# Nanobody design against a Leptospira DUF4124 protein

The site on this DUF4124 domain-containing protein from Leptospira posed a mixed chemical problem. Its helices and C-terminal tail presented aromatic and aliphatic side chains among lysines and glutamates, so a binder had to cover nonpolar surface while accommodating charges of both signs. All structures and binding outcomes here were computed, not measured.

Target sequence: MHLTRGIFLFFLGFAATTYLSAEPTTYQYLDGNGNRFLVSGDSKKTIQYIPITAEQSSSGTYSGGDPVTKIINEKEYSVLADYFNKALDQKKIRIQNRVKGSGFVSVQGKKKQGYILDGSSVEKKELESYLFFLIGRIQ

Starting nanobody: QVQLQESGGGLVQAGGSLRLSCAASGNSYSLYLMGWYRQAPGKEREFVAAIDGVDSTNYADSVKGRFTISRDNAKNTVYLQMNSLKPEDTAVYYCASLLRGYWGQGTQVTVSS

Modelled complex:
């Protein structure tokens, strides 16, 4: 990791802001409608639901509901991470283009990868169902 | 493979209680997220309650405070305690393995006024 040079560091004598990369694992999932989940593995395990709004949707009328941010317990995080990693590791379910019903799964931290997943795949459906359960939106 | 068998349904007066059981077979992954749905005559099947393998729960708004989902992992059994029953709770209740999409055959609950 490089220290970013604040031009006035040596002239003013104080710290530059740097991006120190000991970042925690962050998982992301986007469903077929554009609703986004962010799952953070830092000191507090959190799930954040960032739905598409009607203004953002192609129809102008679809909304994924209200946003959610919550702390999840350590065991829930561990199981959720397993579902994410199973979905990330399954090469057979990767597809090239976003299509209706597809999902996008990604991870950033010690590794950085992301894939578009076939909407009928077991791994995508399992991950998505658990994510919606955790935010209280199970269908 | 997952097999689910509900029991404990019946006829009960409004204000009464029933406890449903779901005997499940399957591995820990298939049974991790379990739930109850119900279907009243002429209506679509609707979500009632769900529980994960670490006992976090979710409930439909219509049953919050009256119904309690629980599980006994040693017996591979999921329960739905239904208190303060209302005629609108009348339905066939289905146990489900939510991650795998398996369903039981259902048990009838009838709540009379």
């Amino acid at each position: 990791m490089h220290l970013t040079r604040g031009i006035f560091l040596f002239f003013l004598g104080f710290a530059a802001t740097t991006y120190l990369s000991a970042e925690p694992t962050t998982y992301q999932y986007l469903d077929g409608n554009g609703n986004r989940f962010l799952v953070s593995g830092d000191s507090k395990k959190t799930i954040q639901y960032i739905p598409i709004t009607a203004e953002q949707s192609s129809s102008g009328t679809y909304s994924g509901g209200d946003p959610v941010t919550k702390i999840i317990n350590e065991k829930e995080y561990s199981v959720l991470a397993d579902y994410f990693n199973k979905a990330l590791d399954q090469k057979k379910i990767r597809i090239q283009n976003r299509v209706k019903g597809s999902g996008f799964v990604s991870v950033q931290g010690k590794k950085k990868q992301g894939y578009i997943l076939d909407g009928s795949s077991v791994e995508k459906k399992e991950l998505e169902s658990y994510l919606f359960f955790l935010i209280g939106r199970i269908q | 493979q997952v097999q689910l068998q509900e029991s404990g349904g019946g006829l009960v007066q409004a204000g009464g209680s029933l406890r449903l059981s779901c005997a499940a077979s399957g591995n820990s992954y298939s049974l991790y997220l379990m739930g109850w749905y119900r279907q009243a005559p002429g209506k679509e099947r609707e979500f009632v309650a769900a529980i994960d393998g670490v006992d976090s729960t979710n409930y439909a708004d219509s049953v919050k405070g009256r119904f309690t989902i629980s599980r006994d992992n040693a017996k591979n059994t999921v329960y739905l305690q239904m208190n303060s029953l209302k005629p609108e709770d009348t339905a066939v209740y289905y146990c489900a393995s939510l991650l795998r999409g398996y369903w039981g055959q259902g048990t009838q609950v009838t709540v009379s006024s």

Residues were numbered sequentially along each chain, not by an antibody scheme. Initially, binder L33, A50, D52, S56 and N58 surrounded target F133, while binder Y32 and D52 hydrogen-bonded to target Y130. Binder Y37, F47 and L98 met the target's tail at I138 and Q139. Each design was compared with its parent, the best design up to that point.

## 1. N58R

Introduced into the starting nanobody, N58R produced no net change in predicted binding. In CDR2, asparagine had rested against target F133 and hydrogen-bonded to its backbone. Arginine also bonded to the backbone of target L134 and reached I138, but approached the like charge of K70. Binder L98 meanwhile lost contact with target I138. These effects may have cancelled, and the change was not kept.

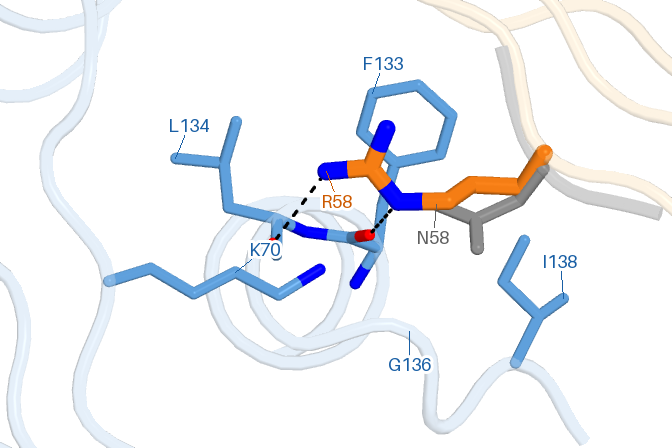
N58R with target K70, F133, L134, G136 and I138, showing the old side chain in gray, the new one in orange and target residues in blue. In every panel, a dashed line is a polar contact in that particular model; a bond that most other predictions lack is treated as absent in the text.

## 2. I51F

I51F seemed to hurt predicted binding severely. The CDR2 isoleucine had only grazed target F133, and the variant could not be placed reliably on the target. The larger ring may have disturbed the loop, although the contacts did not establish a cause. I51 stayed.

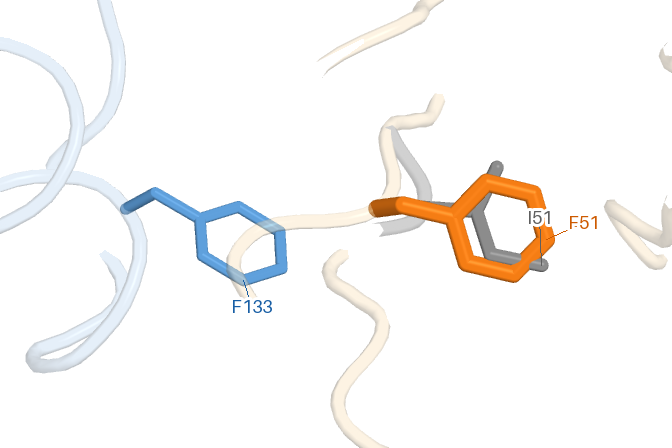
I51F, laid onto the parent's pose, with target F133.

## 3. L99G

L99G was a predicted improvement. Leucine in CDR3 had leaned on target E126, whereas glycine formed a backbone hydrogen bond to target S129. Binder L33 gained contact with target S129, and binder R100 with target E126. Removing the side chain plausibly let the loop settle closer to the helix. This design became the parent.

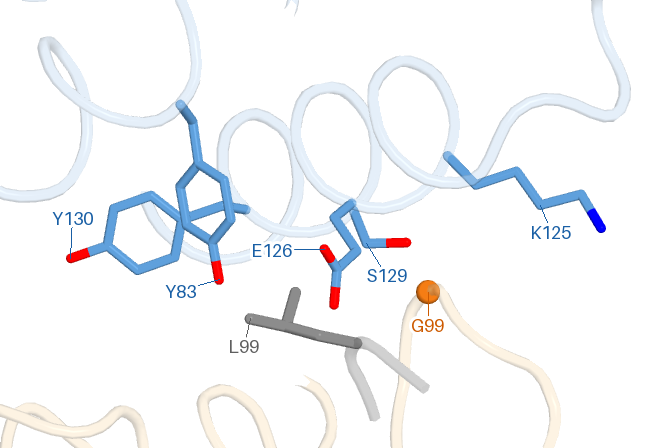
L99G with target Y83, K125, E126, S129 and Y130.

## 4. N58R

N58R was made again, now alongside G99, and the computed outcome was an improvement. As before, arginine extended the backbone hydrogen bonding from target F133 to L134 and reached I138, despite the nearby K70. This time no contact was lost elsewhere, which may explain why the same change fared differently in this parent. R58 was carried forward.

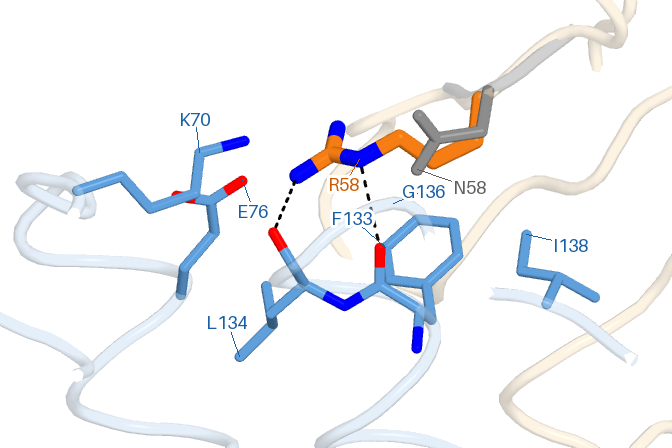
N58R with target K70, E76, F133, L134, G136 and I138.

## 5. G101D

Introduced into the parent, G101D produced a loss in predicted binding. The CDR3 glycine had made no consistent target contact. Aspartate formed a salt bridge with target K125, while binder S56 lost its packing against target E76. An exposed ion pair may have repaid too little for the loss of glycine's backbone freedom. The change was dropped.

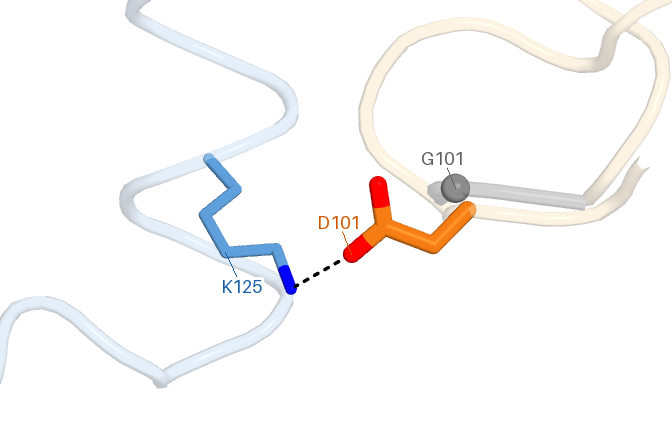
G101D with target K125.

## 6. V54G+G99W

V54G+G99W appeared to hurt modelled binding greatly. In CDR2, valine had covered target K75 and E76, but glycine only brushed K75. In CDR3, tryptophan traded the backbone bond to target S129 for packing against V122 and E126. Binder Y29 and R58 gained contacts, while binder L33, S56 and R100 lost some. Lost packing at 54, added bulk at 99 or both could have been responsible, and neither change was kept.

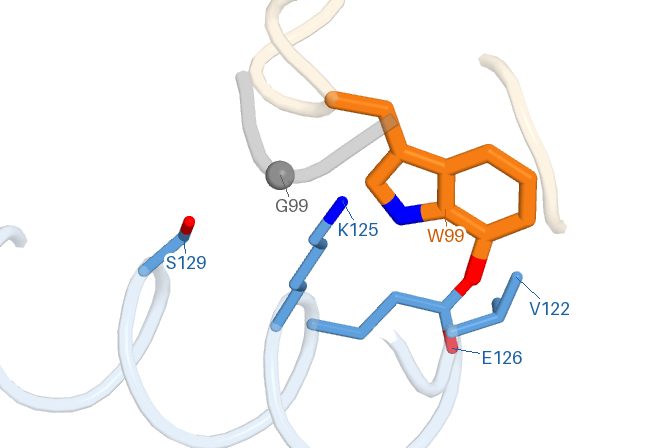
G99W with target V122, K125, E126 and S129.

## 7. V54L

V54L amounted to an improvement in predicted binding. Like valine, leucine lay against target K75 and E76, and its longer side chain may have covered their aliphatic portions better. The contacts did not fully explain the gain, since hydrogen bonds from binder D52 to target Y130 and from binder S56 to target E76 disappeared. L54 was carried forward.

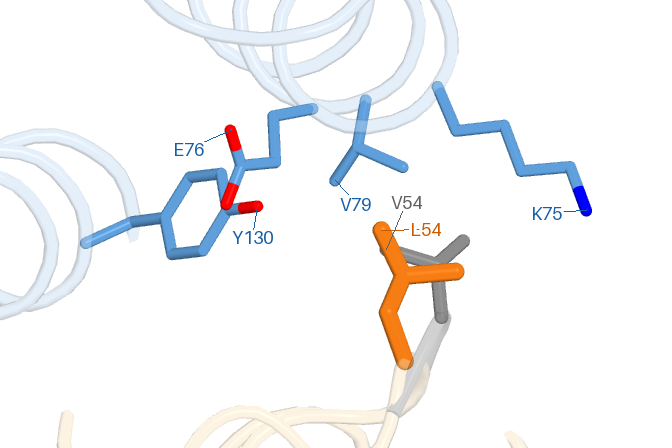
V54L with target K75, E76, V79 and Y130.

## 8. Y32T

Y32T was made in CDR1, and predicted binding declined. Tyrosine had spanned target V79, Y83 and Y130 and hydrogen-bonded to Y130. Threonine offered only a hydrogen bond to target Y83, probably a poor substitute for the ring's broad nonpolar contact. Y32 stayed.

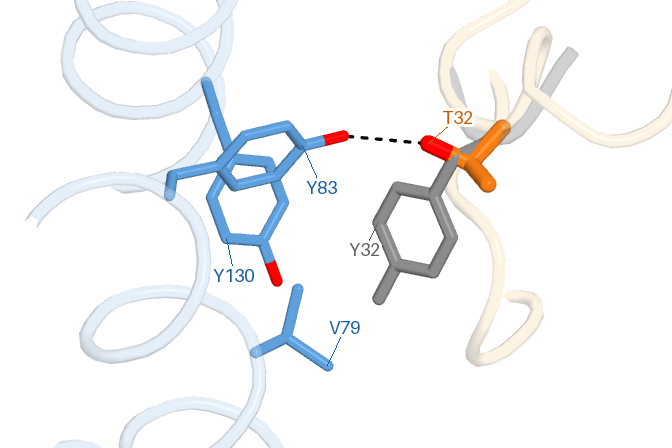
Y32T with target V79, Y83 and Y130.

## 9. S56R+R58N

Applied to the parent, S56R+R58N produced a large loss in computed binding. The pair moved arginine along CDR2. At 56 it added a salt bridge with target E76 but lay near K70, while asparagine at 58 touched target F133 without the backbone bonds or the reach to I138. Binder D52 regained its bond to target Y130, but binder G99 lost its bond to target S129. Design 4 suggested that removing R58 contributed, though the two changes were not separated here. Both were discarded.

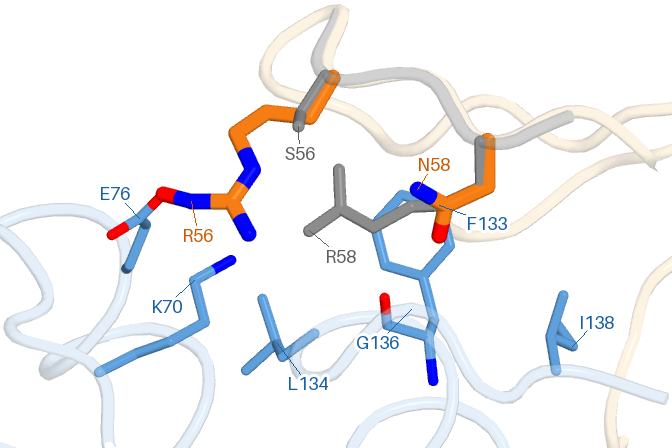
S56R+R58N with target K70, E76, F133, L134, G136 and I138.

## 10. S56V

S56V seemed to weaken predicted binding. Both serine and valine touched target F133, so the added nonpolar bulk found no new partner. Binder D52 lost its packing against target Y130, as did binder R100 against target V122, suggesting that the branched side chain shifted the fit. The parent was retained.

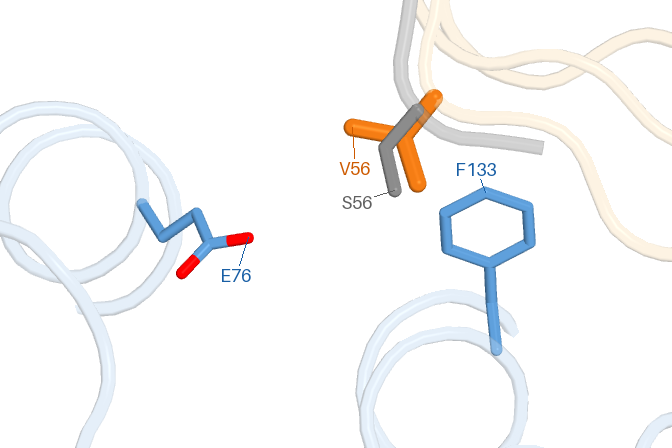
S56V with target E76 and F133.

## 11. G99E

G99E was a major predicted setback. Glutamate hydrogen-bonded to target Y83 but pressed against the like-charged E126. The backbone bond to target S129 passed to binder L98, and binder Y32 lost contact with target Y83. Charge repulsion probably compounded the cost of a side chain where glycine had already outperformed leucine. G99 stayed.

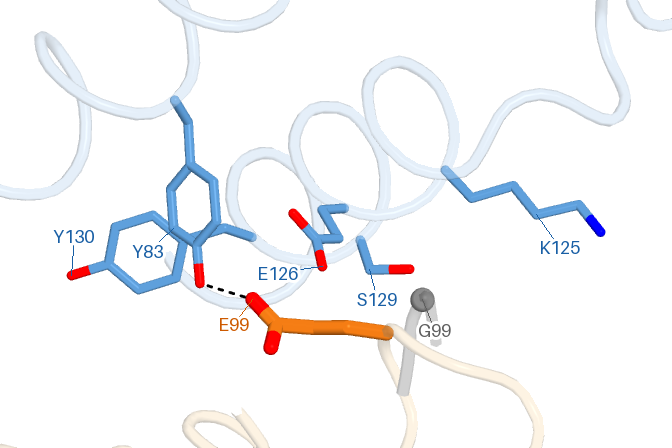
G99E with target Y83, K125, E126, S129 and Y130.

## 12. S56K+L98I

The binder received S56K+L98I, and predicted binding improved. Lysine kept serine's contact with target F133, reached L134 and formed a salt bridge with E76, a plausible match for a nonpolar stem with a charged tip. In CDR3, isoleucine settled against target I138, which leucine had only skimmed. Binder Y37 and F47 gained packing against target Q139, and binder D52 bonded to target Y130 again, although binder G99 lost its bond to target S129. Neither change could be credited alone, and both were carried forward.

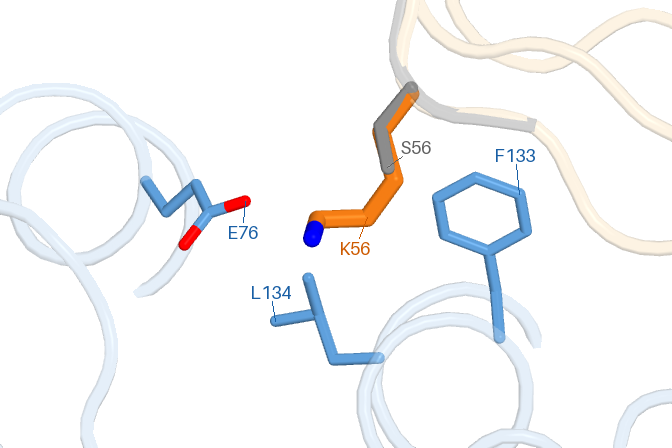
S56K with target E76, F133 and L134.

## 13. K56R

In the new parent, K56R produced a loss in modelled binding. Arginine preserved the salt bridge with target E76 and the contact with F133, but gave up L134 and approached the positive K70. Charge alone thus seemed insufficient, with lysine's slimmer tip apparently fitting better. K56 was retained.

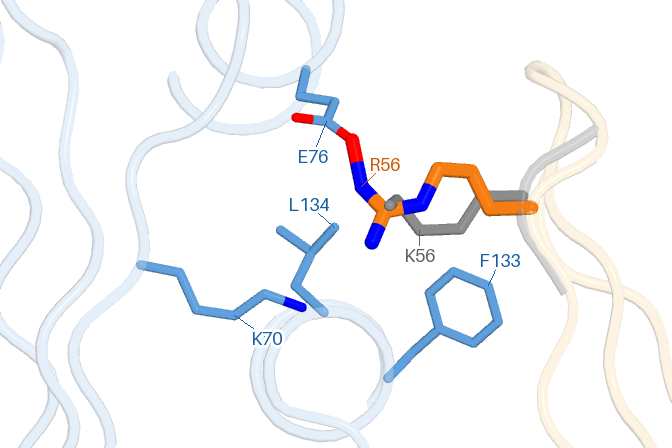
K56R with target K70, E76, F133 and L134.

## 14. D52K

D52K appeared to damage predicted binding severely. The CDR2 aspartate had sat against target Y130 and F133 and hydrogen-bonded to the tyrosine. No dependable pose emerged for the variant, so its contacts were unknown. A long cation was presumably ill suited to the place of a short hydrogen-bond acceptor. D52 stayed.

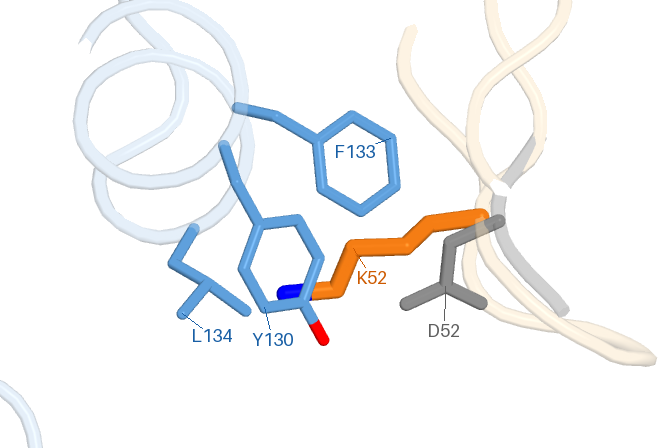
D52K, superimposed on the parent's pose, with target Y130, F133 and L134.

## 15. R58P

R58P was a large setback for computed binding. Proline still touched target F133 and I138, but lost G136 and the hydrogen bonds to the F133 and L134 backbone. Binder K56 also lost contact with target L134. Proline's lack of hydrogen-bond donors probably mattered, and its ring may have strained the binder's backbone. The change was rejected.

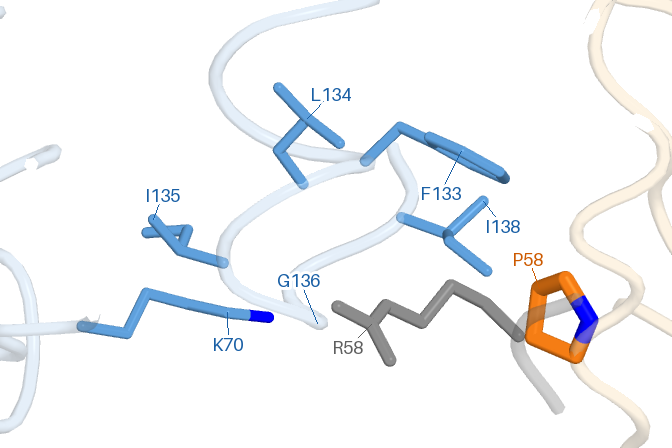
R58P with target K70, F133, L134, I135, G136 and I138.

## 16. K56F+R100W

K56F+R100W was introduced, and predicted binding fell sharply. In the parent, binder K56 had paired with target E76, while R100 in CDR3 had paired with target E126 and lain against V122. Aromatic rings could form neither salt bridge, which may explain the decline, but the variant's placement was too uncertain to interpret and the two effects were not separated. Neither change was kept.

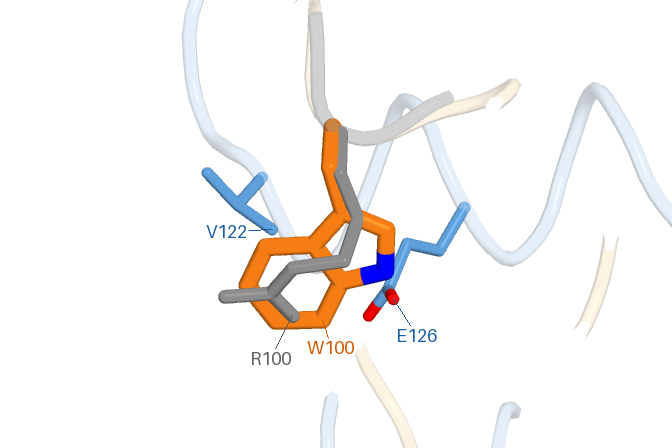
R100W, laid onto the parent's pose, with target V122 and E126.

## 17. I51V

Introduced into the parent, I51V produced no net change in predicted binding. Valine, like isoleucine, made only marginal contact with target F133. Taken with I51F, this suggested a supporting position that tolerated a smaller branched side chain but not a bulky ring. The parent was retained.

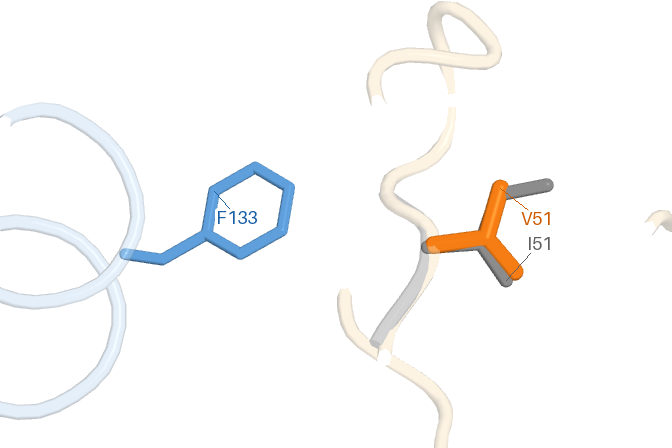
I51V with target F133.

## The final design and what the target favored

Design 12 was the best overall. It carried V54L+S56K+N58R+L98I+L99G and was predicted to bind far better than the starting nanobody, with a confidently modelled interface.

Final sequence: QVQLQESGGGLVQAGGSLRLSCAASGNSYSLYLMGWYRQAPGKEREFVAAIDGLDKTRYADSVKGRFTISRDNAKNTVYLQMNSLKPEDTAVYYCASIGRGYWGQGTQVTVSS

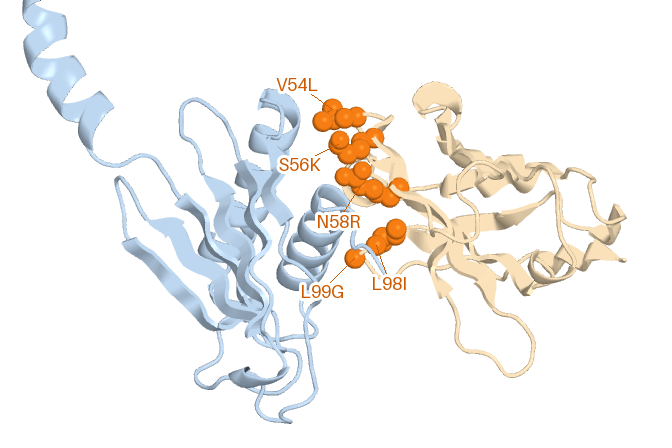
The final complex, with the target in pale blue, the binder in pale orange and side chains that differ from the start as orange spheres.

The predictions favored a binder that enclosed target Y130 and F133. An aromatic ring at binder position 32 covered target V79, Y83 and Y130, while a short hydrogen-bond acceptor at 52 and leucine at 54 suited the adjoining surface. Arginine at 58 reached the target backbone at F133 and L134, although its advantage appeared only once binder G99 was present. Binder L33 and A50 against target F133, and framework Y37 and F47 against the tail, also carried contacts but were never varied.

Around this core, the favored design paired binder K56 with target E76 and binder R100 with target E126, and placed binder I98 against target I138. Lysine was preferred to arginine at 56, whereas positions 98 and 100 were changed only in combination with others. Position 99 did best without a side chain.

The predictions argued against bulk or negative charge at binder position 99, phenylalanine at 51, threonine at 32, lysine at 52, valine at 56, proline at 58 and aromatic replacement of K56 and R100 together. They also disfavored aspartate at 101 despite its salt bridge, so a new contact was best judged alongside what the rest of the interface gave up.